A phenylalanine stands out at this binding site, set in a long loop that trails from the end of a helix. It belongs to the target, an HTH cro/C1-type domain-containing protein from Actinomycetota, and an 83-residue minibinder gathers several side chains around its ring. Nothing here has been tested at the bench: the structures and the effects on binding are all computed predictions.

The target sequence: MILVRQEIGDVLRDFRLQKGRTLRQVAGKASVALGYLSEVERGQKEASSEILASVAEALDVPISTIMREVGDRISVLEGLGGFPDVVPDDLVASVEPELSLH

The starting binder: SFERRVKRLIRHAERLLRFVKRLRRRGKMISRVVVRVLENVYNKLKEIDKMMGMPLNPEKTSEYLDQAEERLDFIENYLRRLE

Backbone model:
Amino acid sequence: MILVRQEIGDVLRDFRLQKGRTLRQVAGKASVALGYLSEVERGQKEASSEILASVAEALDVPISTIMREVGDRISVLEGLGGFPDVVPDDLVASVEPELSLH
Amino acid sequence: SFERRVKRLIRHAERLLRFVKRLRRRGKMISRVVVRVLENVYNKLKEIDKMMGMPLNPEKTSEYLDQAEERLDFIENYLRRLE
């Protein structure tokens, strides 16, 4: 399942780190609670349009740039699909007992 | 042979992992999910490589390797667009 808030949070965190800013610095400049921004970055909270705009301004990154990056990441997820986390047990041939009966 | 195909796919995944490192050194932002999928495909191919002595189901193994190859090709195209 694709969680849009997760991708938004990841993108905000990535731009913050790219700009060399701490969570505290961005939260302070955007006038948002530190804990709230932390939850937004981890995808545990959805930022309102107003909060997203304030954070984008604090990062000195246009909101359009943020949303384009989010869209690109979601598009990749949609194209990739999932890949099994476990090698399927059915890769090992399962027909040997039946063949040996014949 | 499946062994040759698996080793080729492992080399492909390793090349893409090195490509990710190069892009990061150039300051490119790479989707965290893409890197996670690449690492998962690589790890699973390594697991299958260890299974080469077992009697593998040809159709299931081919399907699994097809899926792995599709992800690697998709990831390569994504990374090249960042280049």

The phenylalanine is target F83, and the binder meets it with its second and third helices. On one side lie target V76, L77 and L80, with acidic D10 and D14 beyond; on the other, the target loop runs on through V87 and L91. Each trial mutates the template, meaning the best binder so far.

Trial 1 changes N to V at position 40, and predicted affinity is about the same. In the binder's second helix, N40 hydrogen bonds to the backbone of target P84. A valine side chain cannot do that, but its placement is too uncertain to explain why the swap is tolerated. The template keeps N40.

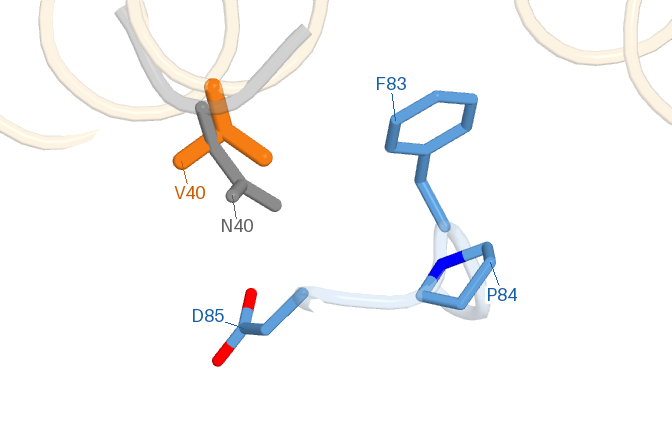
N to V at position 40 beside target F83, P84 and D85, with the old side chain gray, the new one orange and target residues blue. These views use one predicted model apiece and draw its polar contacts as dashes; the text goes by what most predictions agree on, which may be fewer bonds.

Trial 2, L to K at position 56, ranks level with the template. This binder loop leucine only grazes target L91, V92 and A93, so there may be little to lose. The lysine cannot be placed reliably and is not kept.

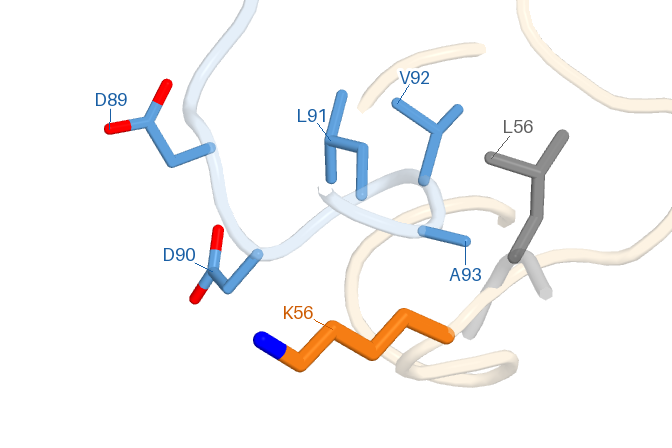
L to K at position 56, with the target loop from D89 to A93.

Trial 3 changes K to Q at position 44, for a large predicted gain. From the second helix, the lysine lies against target F83, D85, V86 and V87 and hydrogen bonds to the D85 backbone. Glutamine stays against V86 and V87 and bonds to the backbone of both P84 and D85. A neutral amide, able to donate and accept hydrogen bonds, probably suits this exposed backbone better than a charge held among hydrophobic side chains. Q44 joins the template.

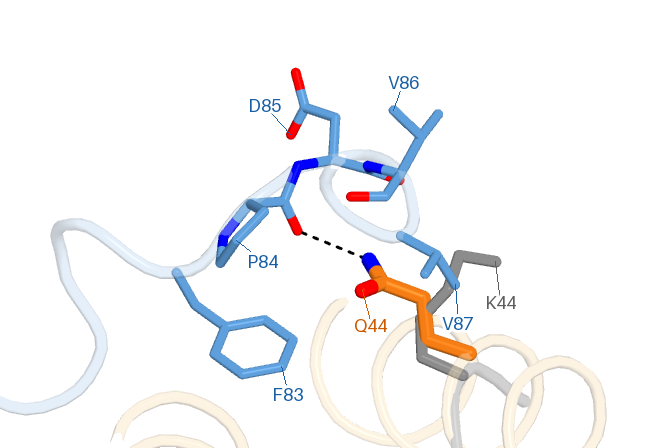
K to Q at position 44, alongside target F83 through V87.

In trial 4, I to L at position 48 makes no appreciable predicted difference. Further along the second helix, I48 touches target V87 and L91. Leucine keeps only L91, while binder Q44 adds a bond to the V87 backbone, perhaps compensating. I48 stays.

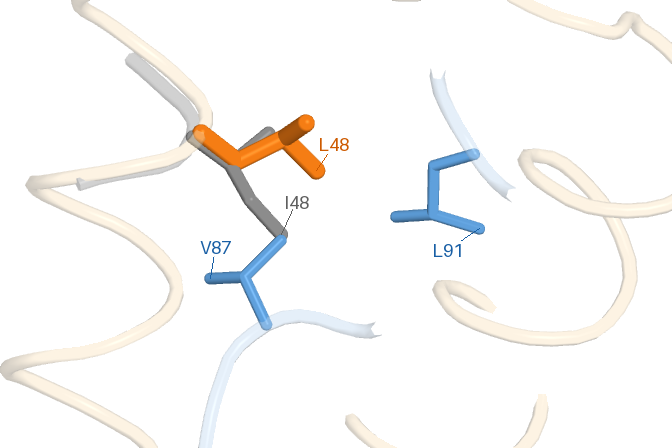
I to L at position 48, near target V87 and L91.

Trial 5, N to H at position 57, leaves the ranking where it is. This binder loop residue bonds to target L91 backbone to backbone, which histidine does too, so the side chain seems to matter little. The template is unchanged.

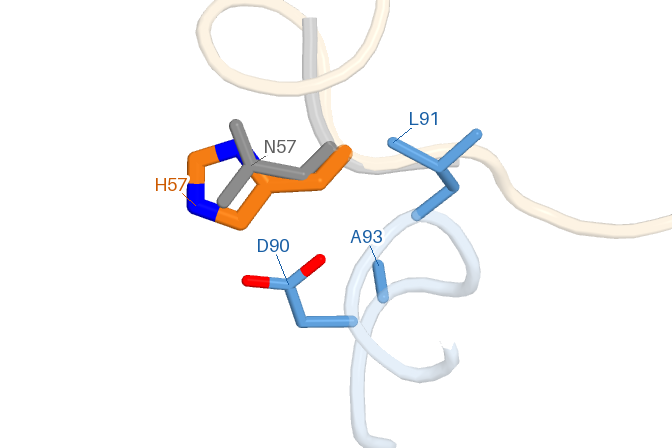
N to H at position 57, with target D90, L91 and A93.

Trial 6 pairs V to K at position 41 with Q to L at position 44, and predicted affinity is far lower. At position 41, in the second helix, lysine touches target F83 as valine does. Leucine fits against the target loop but gives up glutamine's backbone bonds, and the bonds from binder N40 to target P84 and binder R71 to target G81 also go. Lost hydrogen bonds or a charge beside the ring could each be responsible. Both mutations are dropped.

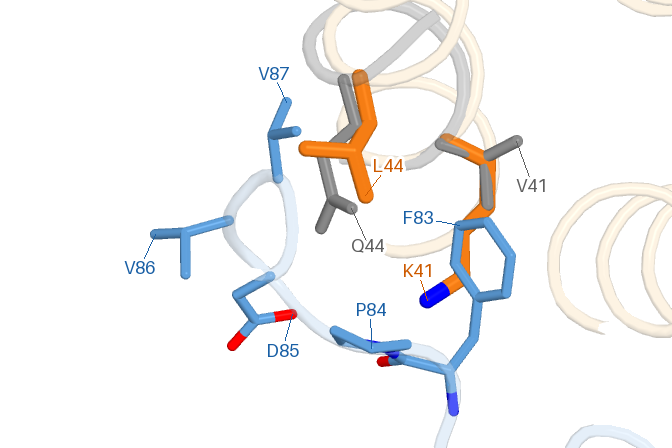
V to K at position 41 and Q to L at position 44, facing target F83 through V87.

Trial 7 combines I to L at position 48 with Q to E at position 67 and ranks about the same. The leucine again holds target L91 and loses V87. In the third helix, glutamate rests on target F83 like the similarly shaped glutamine. Neither is carried forward.

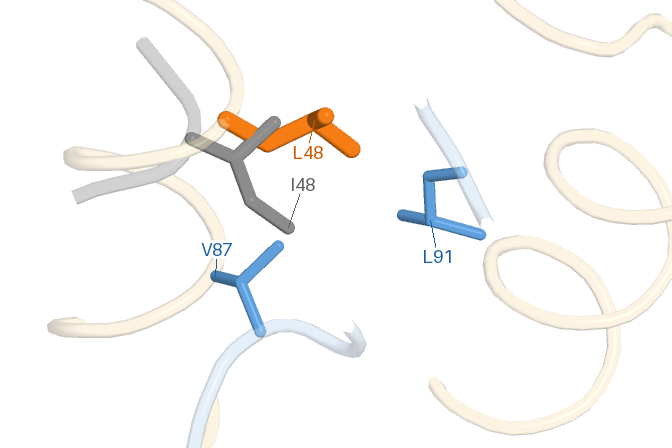
I to L at position 48, shown with target V87 and L91.

In trial 8, R to Q at position 71 is expected neither to help nor to hurt. This third-helix arginine contacts target L80 and F83 and bonds to the backbone of L80 and G81. Glutamine preserves all but the G81 bond, suggesting that the positive charge is dispensable. The template stands.

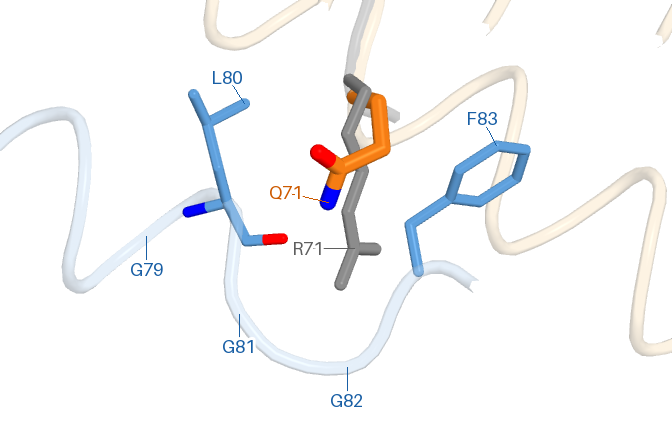
R to Q at position 71, beside target G79 through F83.

Trial 9, A to I at position 68, is predicted to weaken binding. Either residue touches target F83 from the third helix. With isoleucine, however, binder N40 shifts its bond from target P84 to D85, and binder I75 loses target L80. The extra bulk may disturb the fit around the ring, and alanine stays.

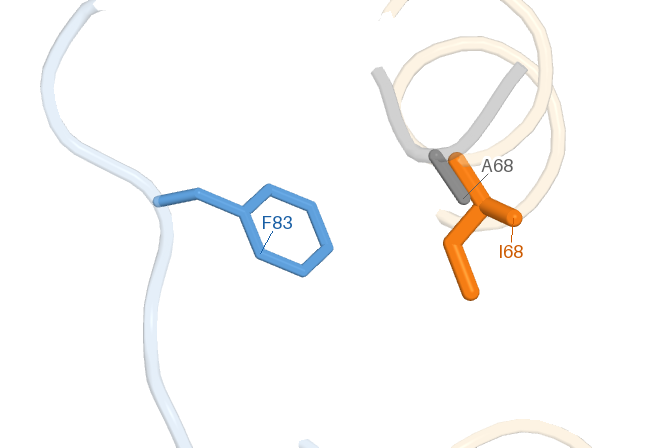
A to I at position 68, next to target F83.

Trial 10 changes Q to N at position 44 and ranks far lower. Asparagine still touches target V86 and V87 and bonds to the P84 backbone, but the D85 bond is gone. Binder N40 also loses its bond to target P84, and binder I75 its contact with target L80. The amide is the same, just one carbon shorter, so reach appears to be critical. Q44 is retained.

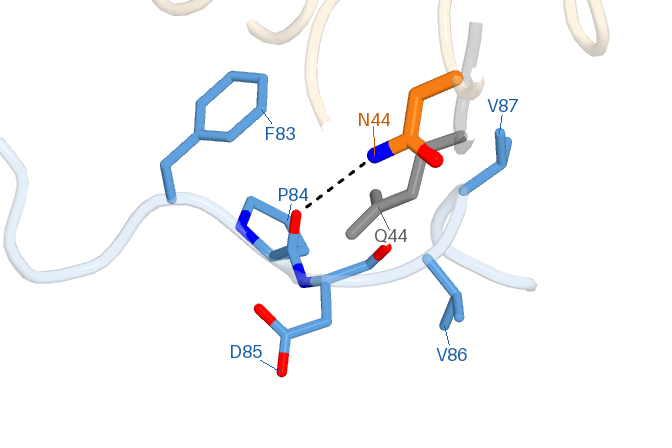
Q to N at position 44, along target F83 through V87.

Trial 11 makes two mutations, Q to I at position 44 and E to Q at position 47, with a large predicted loss. In the template, both second-helix residues touch target V87. Neither replacement has a dependable modelled position, so contacts cannot settle the cause, though an isoleucine side chain has no way to make glutamine's hydrogen bonds. The pair is discarded.

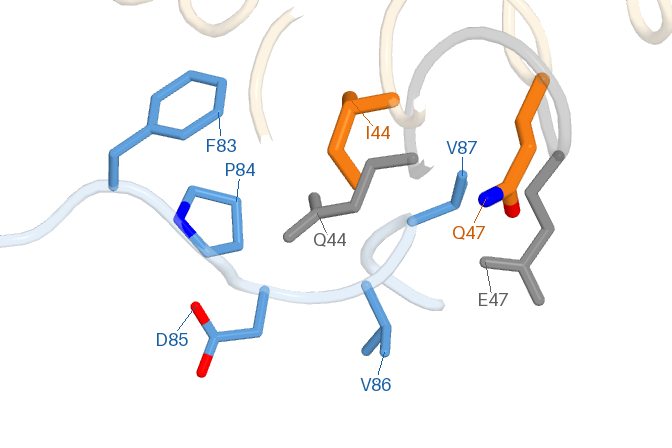
Q to I at position 44 and E to Q at position 47, with target F83 through V87.

Trial 12 pairs V to S at position 33 with R to H at position 71, and predicted affinity is much higher. Near the start of the second helix, serine keeps valine's contact with target L77 and adds a hydrogen bond to target E7. Histidine stays against target L80 and F83, bonding to the backbone of G81 and G82 where arginine uses L80 and G81. Binder R36 also takes over from binder R32 in a salt bridge to target D10. The new hydroxyl, the compact ring or both may contribute, and both enter the template.

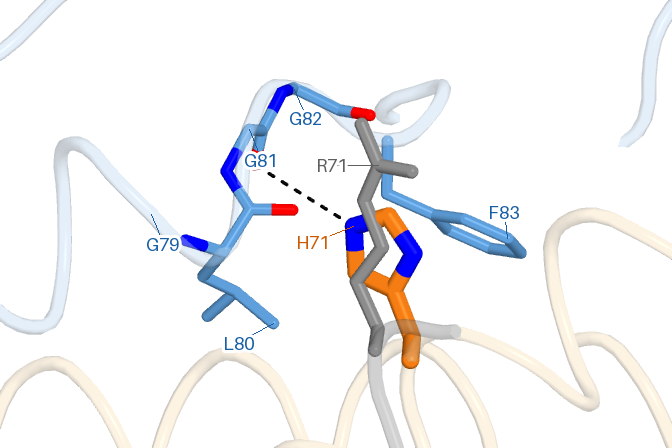
R to H at position 71, near target G79 through F83.

In trial 13, S to K at position 33 is expected to hurt. Lysine still touches target L77 and trades serine's hydrogen bond for a salt bridge to target E7 and a bond to target Q6. Elsewhere, the bridge to target D10 returns from binder R36 to R32, and binder Q44 leaves target F83. The lysine's own contacts look attractive and do not explain the loss; a small residue may simply fit better. S33 stays.

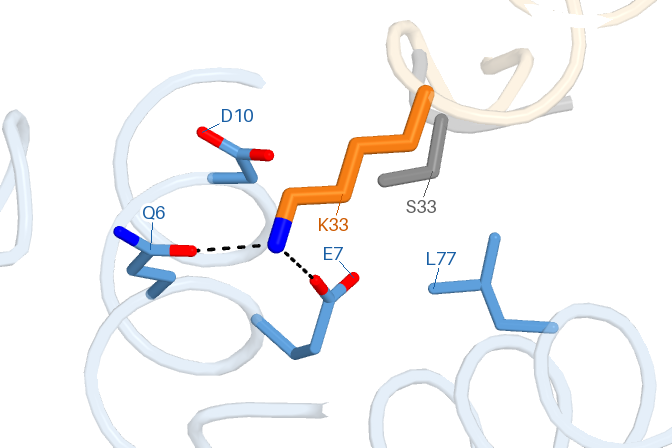
S to K at position 33, among target Q6, E7, D10 and L77.

Trial 14, F to I at position 74, is predicted to strengthen binding. From the third helix, the phenylalanine spans target V76, G79 and L80. Isoleucine covers only G79 and L80, while binder V34 picks up V76. Binder R32 regains its salt bridge to target D10 and bonds to that residue's backbone, although binder H71 loses its bonds to target G81 and G82. The smaller hydrophobic side chain may let the helices settle more comfortably. I74 is carried forward.

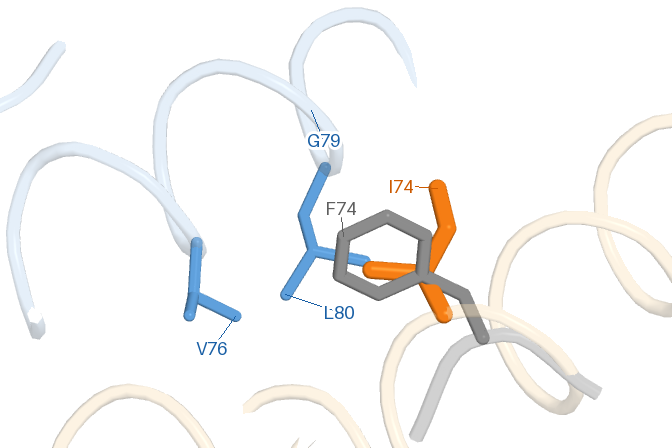
F to I at position 74, with target V76, G79 and L80.

Trial 15 combines V to I at position 37 with L to R at position 56, and predicted affinity holds steady. Position 37, in the second helix, still meets target L80, and position 56 still meets target V92, as leucine does in this template. Binder M51 replaces M54 against V92, and binder P55 loses its backbone bond to target A93, with no evident net effect. Neither mutation is kept.

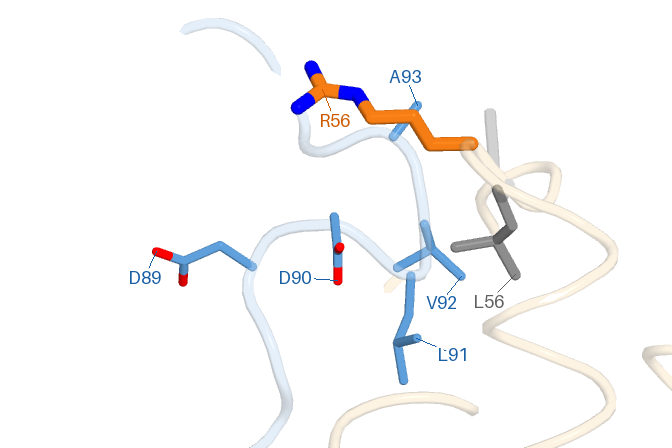
L to R at position 56, beside target D89 through A93.

Trial 16, Q to A at position 67 with H to S at position 71, ranks alongside the template. Both original residues touch target F83, with binder Q67 bonding to the target backbone at G82 and binder H71 at L80. Their small replacements hardly reach the target. The contacts do not explain why this costs so little, and the template remains as it is.

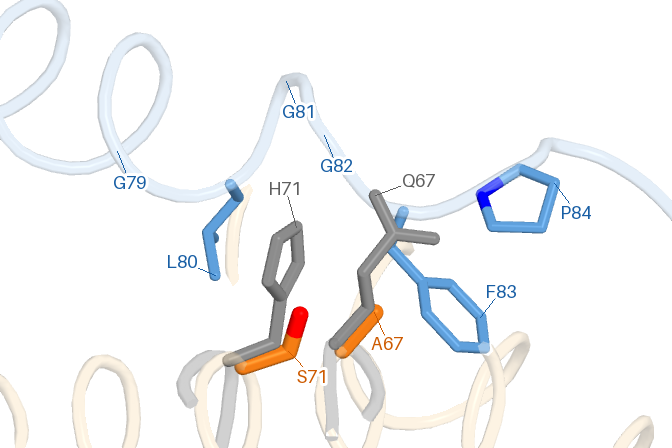
Q to A at position 67 and H to S at position 71, opposite target G79 through P84.

Trial 17 changes I to E at position 30 and R to F at position 32, for a large predicted loss. In a binder loop, position 30 only skims target D14 and R73 either way. Binder R32, in the second helix, forms salt bridges with target D10 and D14 and bonds to the D10 backbone, all of which phenylalanine forfeits. That is a plausible cause, but a new negative charge near D14 could share the blame. Both mutations are set aside.

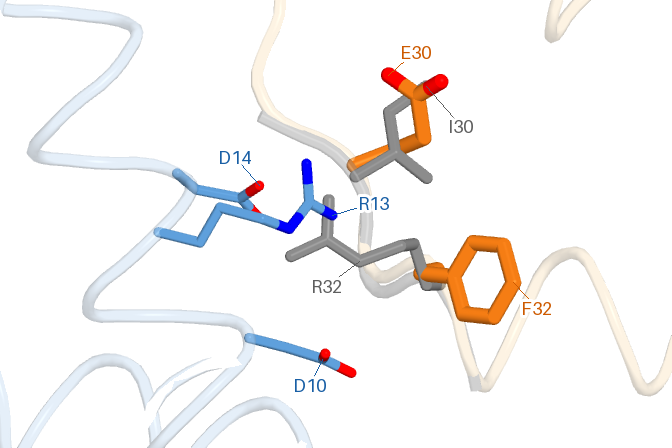
I to E at position 30 and R to F at position 32, near target D10, R13 and D14.

The best design overall is the template from trial 14, which carries S33, Q44, H71 and I74. It ranks far higher than the start, and its interface is predicted with confidence.

Its sequence: SFERRVKRLIRHAERLLRFVKRLRRRGKMISRSVVRVLENVYNQLKEIDKMMGMPLNPEKTSEYLDQAEEHLDIIENYLRRLE

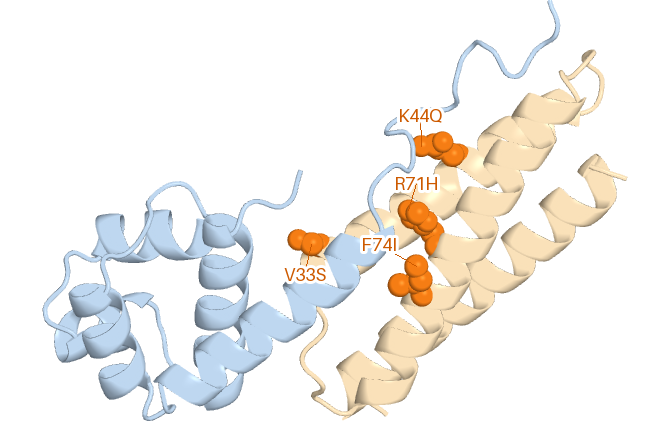
The whole final complex, with the target pale blue, the binder pale orange and side chains that differ from the start as orange spheres.

The predictions favor a binder that hydrogen bonds to the target loop's backbone while enclosing target F83. The clearest preference is glutamine at binder position 44, a neutral amide long enough to reach both target P84 and D85. Binder V41, Y64 and a small A68 sit around the ring. Against the target helix ending at L80, hydrophobic binder residues such as V34 and V37 supply the packing, and isoleucine is preferred to phenylalanine at position 74. At the target's acidic patch, the favored design keeps binder R32 for D10 and D14 and offers a small polar S33 to E7, though serine's gain over valine is seen only together with binder H71.

Binder positions 37, 40, 48, 56, 57, 67 and 71 each tolerate some substitution. The predictions argue against lysine or asparagine at position 44, and probably hydrophobic residues there too. They also disfavor added bulk at position 68, lysine at position 33, and removing the arginine at position 32 while placing an acid nearby.